A tyrosine on one strand of the target lay at the center of this binding site, with side chains from the binder's strand, helices and loop gathered around it. The target was a bacterial protein annotated as thymidylate synthase, possibly a single domain of it, and the binder was an 83-residue minibinder.

Target sequence: MEKLDFLSLKASDLKHLKIVVSKDQIFRDLSDETVILHLGTGLYCGLNEVGAIVWAQIKESMSIQGILDMLLKEYDVDPEQCRLDLLKLLQQLADNDLIEIVNEKDS

Starting binder: NPKPSFLDPFVYFEDGVYDKEKDVYHVTVRLGDRLVTRTYKASDLEAIFEEARDNEYGRLALALFKRAKEEGKPIDLLNVLNQ

The two are predicted to dock like this:
């Protein structure tokens, strides 16, 4: 099974797993949104303001925990709900081949 | 500090229409199991597809958006995905 189940990740996984954007996409940041075209599948999709911020952190090869820490520092939200929402977004991105997990040894 | 919205931050683009009076596209996007309209400046969306002009999907999107602009016909972005 090649699908990663983000919602089942443990705290240690969040600290050590890094994610990157897929190579086969083009995107534009449009004010507070991001629009993405997947060059391999033809998917056209978008991210709202928070999704666009998360996308920007993924472009910098942040760990999942690093992205969560940034969100909790910048926004007044419940930490557990923020974690679940972040993992749900990452799952959507991964299911659509827009992100990949980075093997730390290959970096 | 801004209030984030994590409720369905990811949307699928399904179709759209060009509004020549405002020079925008009104795009129907799928947000979970709902359809909503989002509006984008025509130049903003076209820049994405121009960057992808050497790719089959970028060329197809450019053709569809040009037809919407010139002919006033709706864009069916789901049909692109089924090609």
């Amino acid at each position: 099974m090649e699908k990663l189940d983000f919602l089942s990740l443990k705290a240690s996984d969040l600290k050590h797993l890094k994610i990157v954007v897929s190579k086969d996409q083009i995107f534009r940041d449009l004010s507070d949104e991001t629009v993405i075209l997947h060059l391999g599948t033809g998917l056209y999709c978008g991210l709202n303001e928070v999704g666009a911020i998360v996308w920007a952190q993924i472009k910098e090869s942040m760990s999942i925990q690093g992205i969560l820490d940034m969100l909790l520092k910048e926004y007044d939200v419940d930490p557990e709900q923020c974690r679940l929402d972040l993992l749900k977004l990452l799952q959507q991105l991964a299911d659509n081949d827009l992100i990949e997990i980075v093997n730390e040894k290959d970096s | 500090n801004p209030k984030p919205s994590f409720l369905d931050p990811f949307v699928y683009f399904e179709d759209g229409v060009y509004d020549k009076e405002k020079d925008v596209y009104h795009v129907t996007v799928r947000l979970g199991d709902r359809l909503v309209t989002r509006t984008y400046k025509a130049s903003d969306l076209e820049a994405i597809f121009e960057e992808a002009r050497d790719n089959e999907y970028g060329r197809l999107a450019l053709a569809l958006f040009k037809r919407a602009k010139e002919e006033g016909k709706p864009i069916d972005l789901l049909n692109v995905l089924n090609q």

Every structure here, and every gain, loss or tie in binding, was a computational estimate rather than a measurement. Each variant was built on, and compared with, the best design up to that point, called the parent. All changes were in the binder.

The first variant combined S5P, P9I, F10L and N55Y. S5 and P9 had hydrogen-bonded to target N48, N55 to the backbone of target L39, and F10 had sat among target C45, L47, Q92, L93, N96 and L98. Predicted binding dropped, and the parent stayed. L10 fell short of target N96 and L98, while P5 and Y55 lost their predecessors' hydrogen bonds. Any of these losses could have outweighed the extra packing by I9.

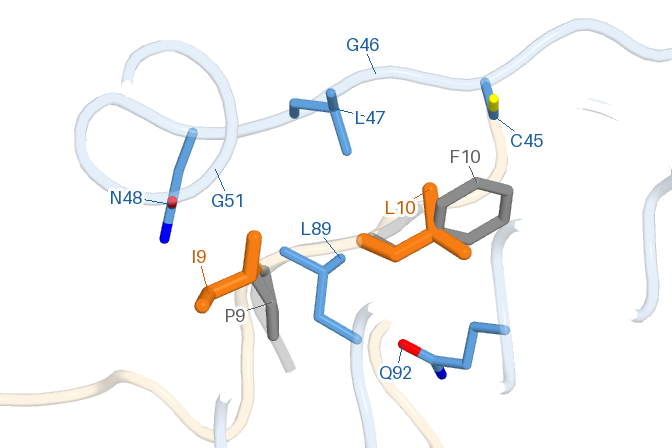
F10L and P9I beside target C45, L47, N48, L89 and Q92, with old side chains gray, new ones orange and target residues blue. Dashes in these pictures mark polar contacts in a single prediction; a bond that most other predictions lack is treated as absent in the text.

Next came F13L, A47D, A52T and V80N. F13 had paired its backbone with target Y44, the central tyrosine, and rested against target V35, Y44 and C45. V80 also met that tyrosine, while both alanines only grazed the target. With these changes applied, binding was expected to weaken sharply, and they were dropped. No reliable bound arrangement emerged, so the contacts could not show which change was responsible.

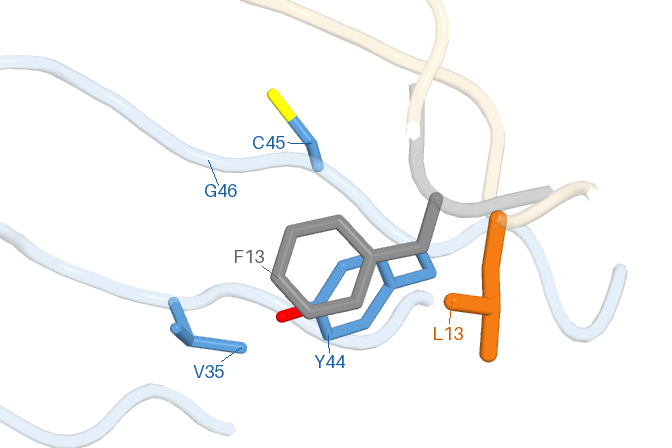
F13L beside target V35, Y44 and C45.

P4R replaced a loop proline that lay against target V50, Y75 and V77. Predicted binding stayed put, and the proline was retained. The arginine only brushed target V77, which suggested that the proline's packing had contributed little.

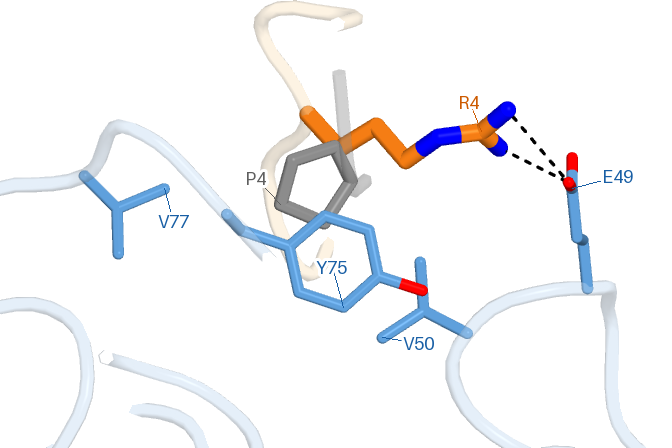
P4R beside target V50, Y75 and V77.

V80D put a charge in place of a loop valine that leaned on target Y44. The variant was predicted to match the parent and was not adopted. D80 made no lasting contact, so the valine seemed dispensable, and V80N became a less likely cause of the earlier large drop.

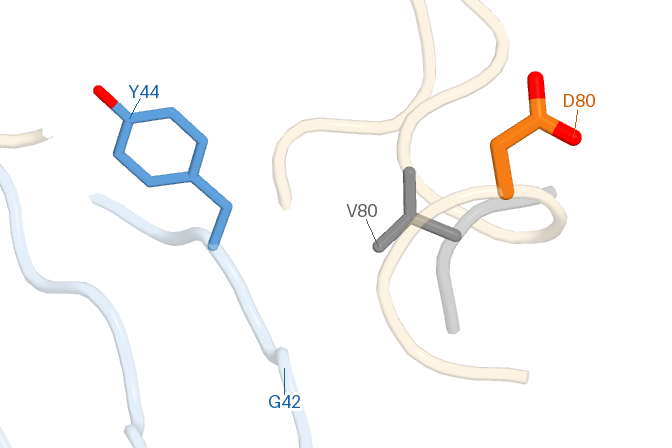
V80D beside target G42 and Y44.

F10M altered the residue of the binder's first strand that occupied the pocket between target C45, L47, Q92, L93, N96 and L98. It was a predicted improvement and became the parent. M10 reached all of these except L47 and added a hydrogen bond from its backbone to target Q92, although binder P9 lost its contacts. A long, flexible side chain may have fitted this largely nonpolar pocket better than a rigid ring, while reaching farther than leucine had.

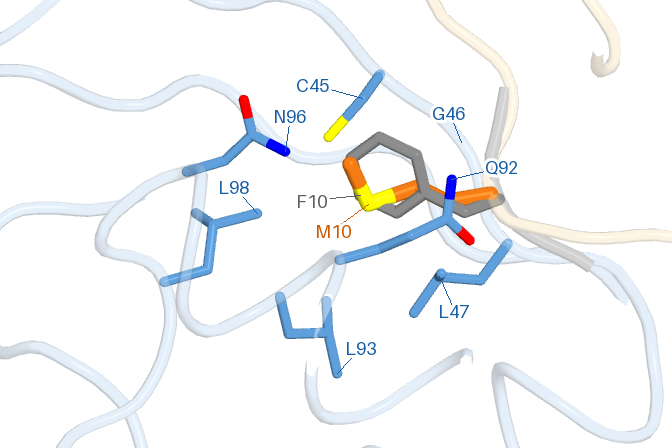
F10M among target C45, L47, Q92, L93, N96 and L98.

L81G was tried next, removing a loop side chain that covered target G42 and L43. Modelled binding held steady, and the leucine stayed. Glycine merely skimmed target T41 and G42, so the lost packing was probably peripheral.

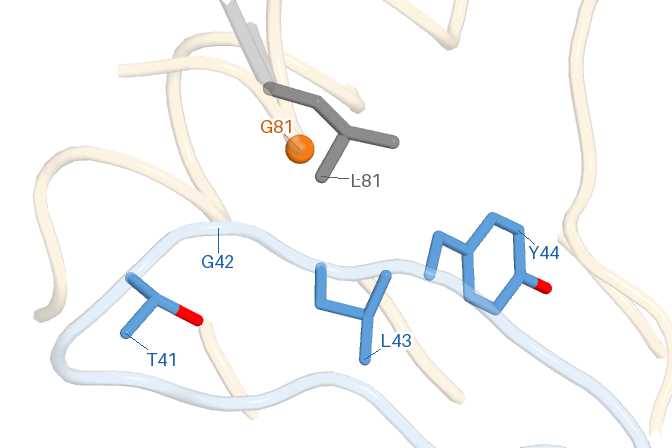
L81G beside target T41, G42 and L43.

V11F enlarged a strand residue that touched only target G46, with which it shared a backbone hydrogen bond. With this change applied, binding was expected to strengthen, and it was carried forward. F11 kept that bond and spread onto target E33 and L47, while binder P9 regained target N48 and L89. Glycine has no side chain, so the ring plausibly covered open surface that valine could not.

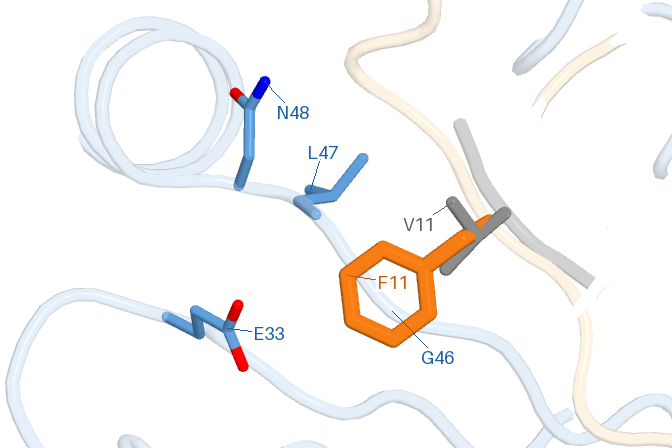
V11F beside target E33, G46, L47 and N48.

P4R, F49A, A52S and N82P came together. In this parent F49, in the first helix, pressed on target L37 and Y44, and the other three had little or no contact. Computed binding stayed where it was, as did the parent. A49 scarcely reached the target, but binder F65 now met target Y44, perhaps making up for the missing ring.

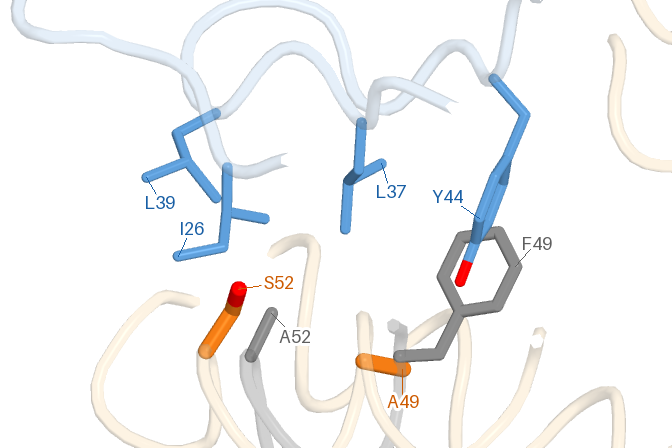
A52S and F49A beside target I26, L37, L39 and Y44.

Another variant carried N1G, F11Y, F49R and E51R. N1 had been free, F11 had lain over target E33, G46 and L47, F49 had met target L37 and Y44, and E51 had formed a salt bridge with target R28. The parent was predicted to be the better binder and was kept. Y11 and R51 found hydrogen bonds to target E33 and the backbone of target F27, respectively, but the salt bridge was gone and R49 had no stable partner. Placing positive charge near target R28 was one plausible cost.

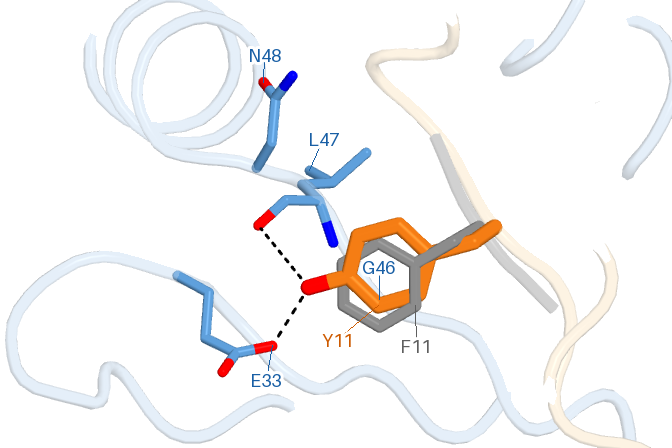
F11Y beside target E33, G46, L47 and N48.

P9N, F11I, F49I and L77M followed. P9 had held target N48 and L89, F11 had covered target E33, G46 and L47, and F49 and L77 had both touched target Y44. The set was a large predicted setback and was discarded. N9 came away from the target, I11 kept only target G46, and I49 lost target L37. The branched isoleucine thus resembled the earlier valine, though the loss could not be assigned to one change.

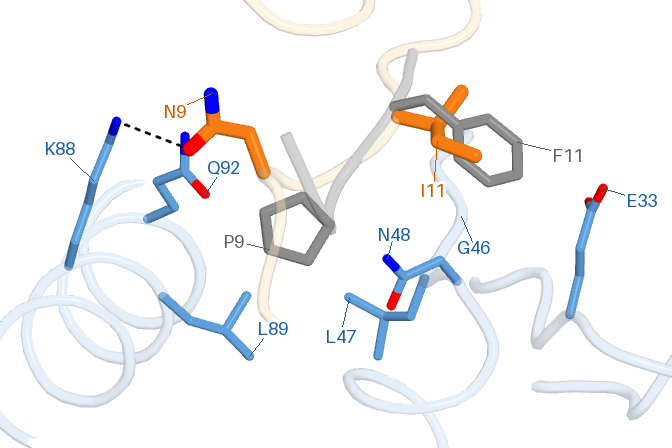
P9N and F11I beside target E33, G46, L47, N48 and L89.

I48E was tried in the first helix, where isoleucine nestled among target I26, F27, R28, V35, I36, L37 and Y44. Modelled binding fell steeply, and the isoleucine stayed. Glutamate hydrogen-bonded to the backbone of target L37 but packed only against target I26, R28 and V35. Burying a carboxylate in this mostly hydrophobic patch probably cost much more than the new bond returned.

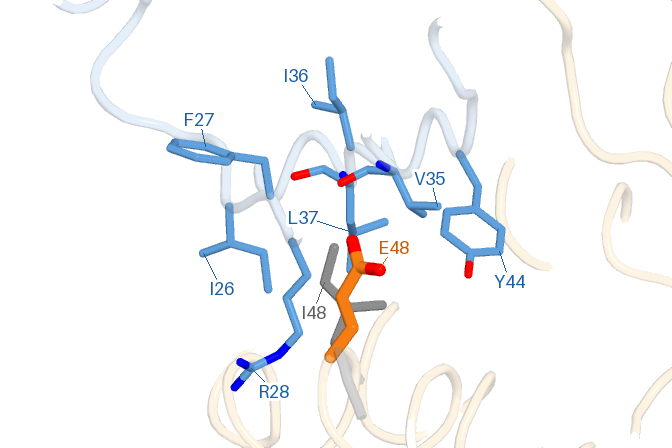
I48E among target I26, R28, V35, L37 and Y44.

S5R replaced a loop serine whose backbone hydrogen-bonded to target N48. With it applied, binding was expected to persist unchanged, and it was not kept. R5 lost the bond and only grazed target V50, while neighboring binder F6 gained target V54 and L86, a possible compensation.

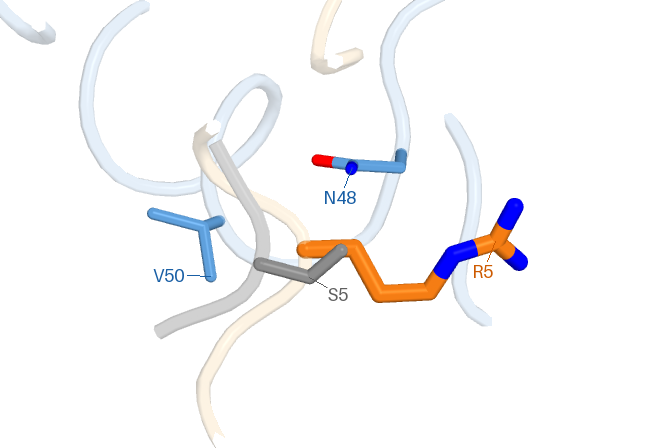
S5R beside target N48 and V50.

F49A was then paired with L77F. F49 had rested on target L37 and Y44, and the loop residue L77 on the same tyrosine. Predicted binding went up, and the pair entered the parent. A49 largely withdrew, while binder F77 and F65 both lay against target Y44. F49A had also appeared in a neutral variant with that F65 contact, which hinted that the new ring at 77 mattered, but neither change was tested alone.

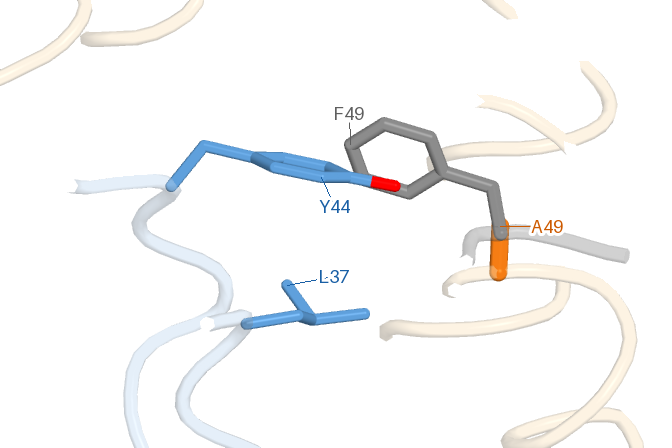
F49A beside target L37 and Y44.

Y12I replaced a strand tyrosine that touched and hydrogen-bonded to target N96. The variant was computed to equal the parent and was set aside. I12 lay against target L43 instead, apparently an even trade of a polar contact for a hydrophobic one.

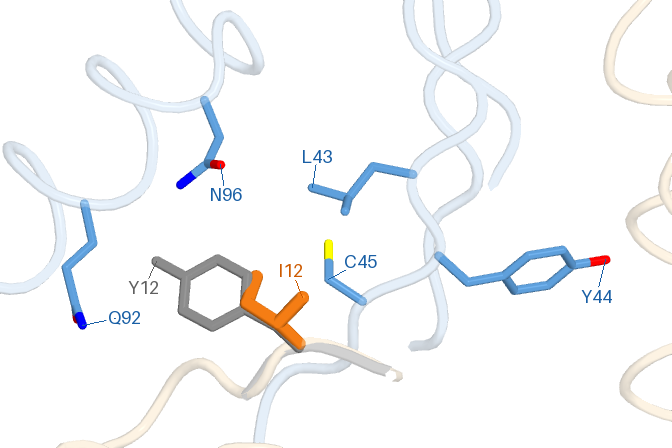
Y12I beside target L43, C45 and N96.

Y12I reappeared with K3N, L7S and A61Y. Y12 still bonded to target N96, K3 was free, and L7 and A61 just brushed target N48 and Y44, respectively. Together the changes were a predicted improvement, and all four were carried forward. From the second helix, Y61 reached target L37, G42 and Y44 and hydrogen-bonded to the backbone of that glycine. I12 again met target L43, while N3 and S7 made little or no contact. Since Y12I alone had been neutral, A61Y was the likeliest contributor, though it was never isolated.

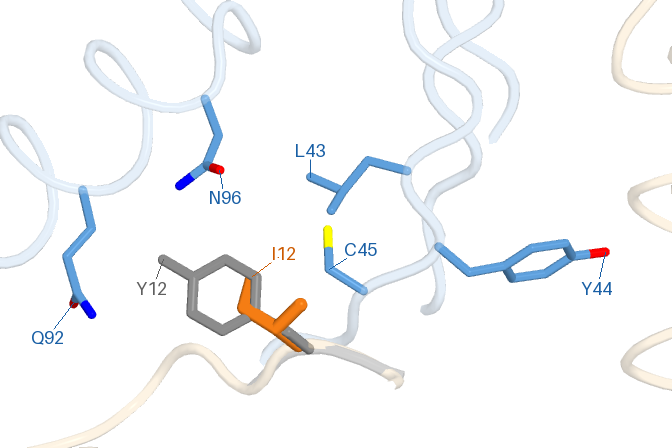
Y12I beside target L43, Y44, Q92 and N96.

N3R and D44F were tried together, with N3 lacking a partner and D44, in the first helix, resting on target L30. Modelled binding held level, and the parent remained. R3 skimmed target D76, and F44 spread across target R28, D29, L30 and V35. The contacts did not explain why this wider footprint brought no gain.

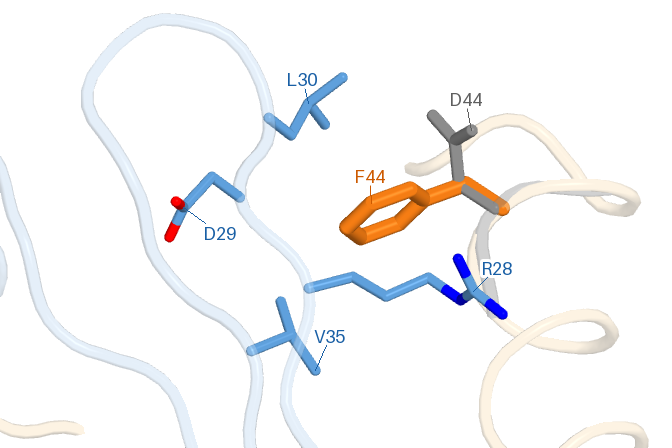
D44F beside target R28, D29, L30 and V35.

P9N alone replaced the loop proline that paired its backbone with target N48 and touched target L89. Binding was expected to remain the same, and the proline was kept. N9 preserved both interactions and added a hydrogen bond to target N48. This suggested that its detachment in the earlier combination had depended on the surrounding sequence.

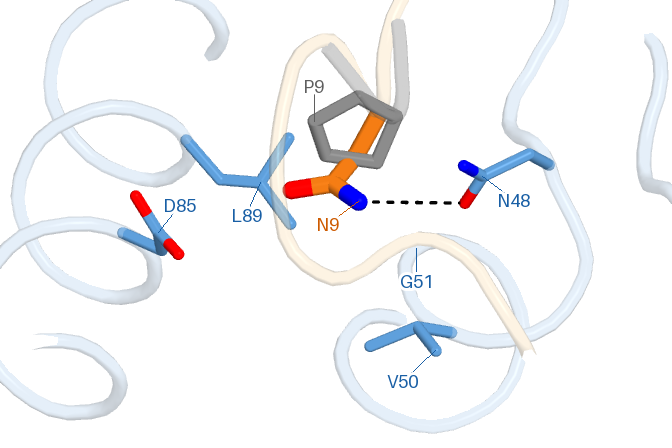
P9N beside target N48, V50 and L89.

The best design carried K3N, L7S, F10M, V11F, Y12I, F49A, A61Y and L77F. It was predicted to bind far better than the start, with a confidently modelled interface.

Final binder: NPNPSFSDPMFIFEDGVYDKEKDVYHVTVRLGDRLVTRTYKASDLEAIAEEARDNEYGRLYLALFKRAKEEGKPIDFLNVLNQ

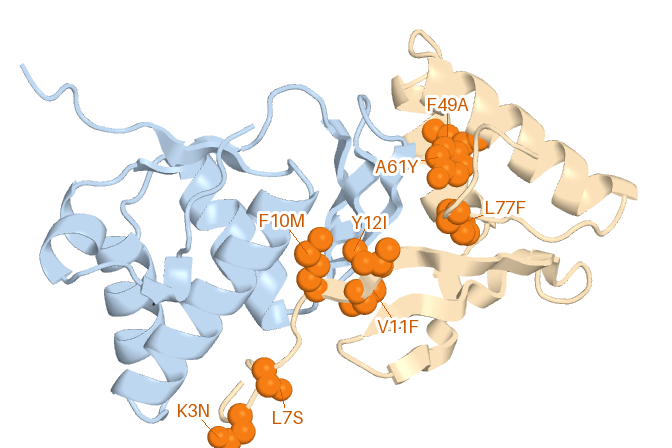
The final complex, with the target pale blue, the binder pale orange and side chains that differ from the start as orange spheres.

Overall, the predictions favored a binder whose backbone at positions 9, 11 and 13 paired with target N48, G46 and Y44. Along that stretch, single changes supported a flexible methionine at 10, in the pocket by target L93, and a phenylalanine at 11, over target G46. Binder position 48 called for a hydrophobic side chain against target I26, V35 and L37. Around target Y44, the favored arrangement was aromatic rings at binder 13, 61, 65 and 77 with a small residue at 49, although that evidence came from combined changes.

Binder positions 4, 5, 9, 12, 44, 80 and 81 tolerated substitution, and extra contacts did not by themselves raise predicted binding. The clearest thing to avoid was a buried negative charge at 48. Less certainly, the predictions disfavored combinations that shortened binder 10, shrank the rings at 11 or 13, or gave up the salt bridge from binder E51 to target R28.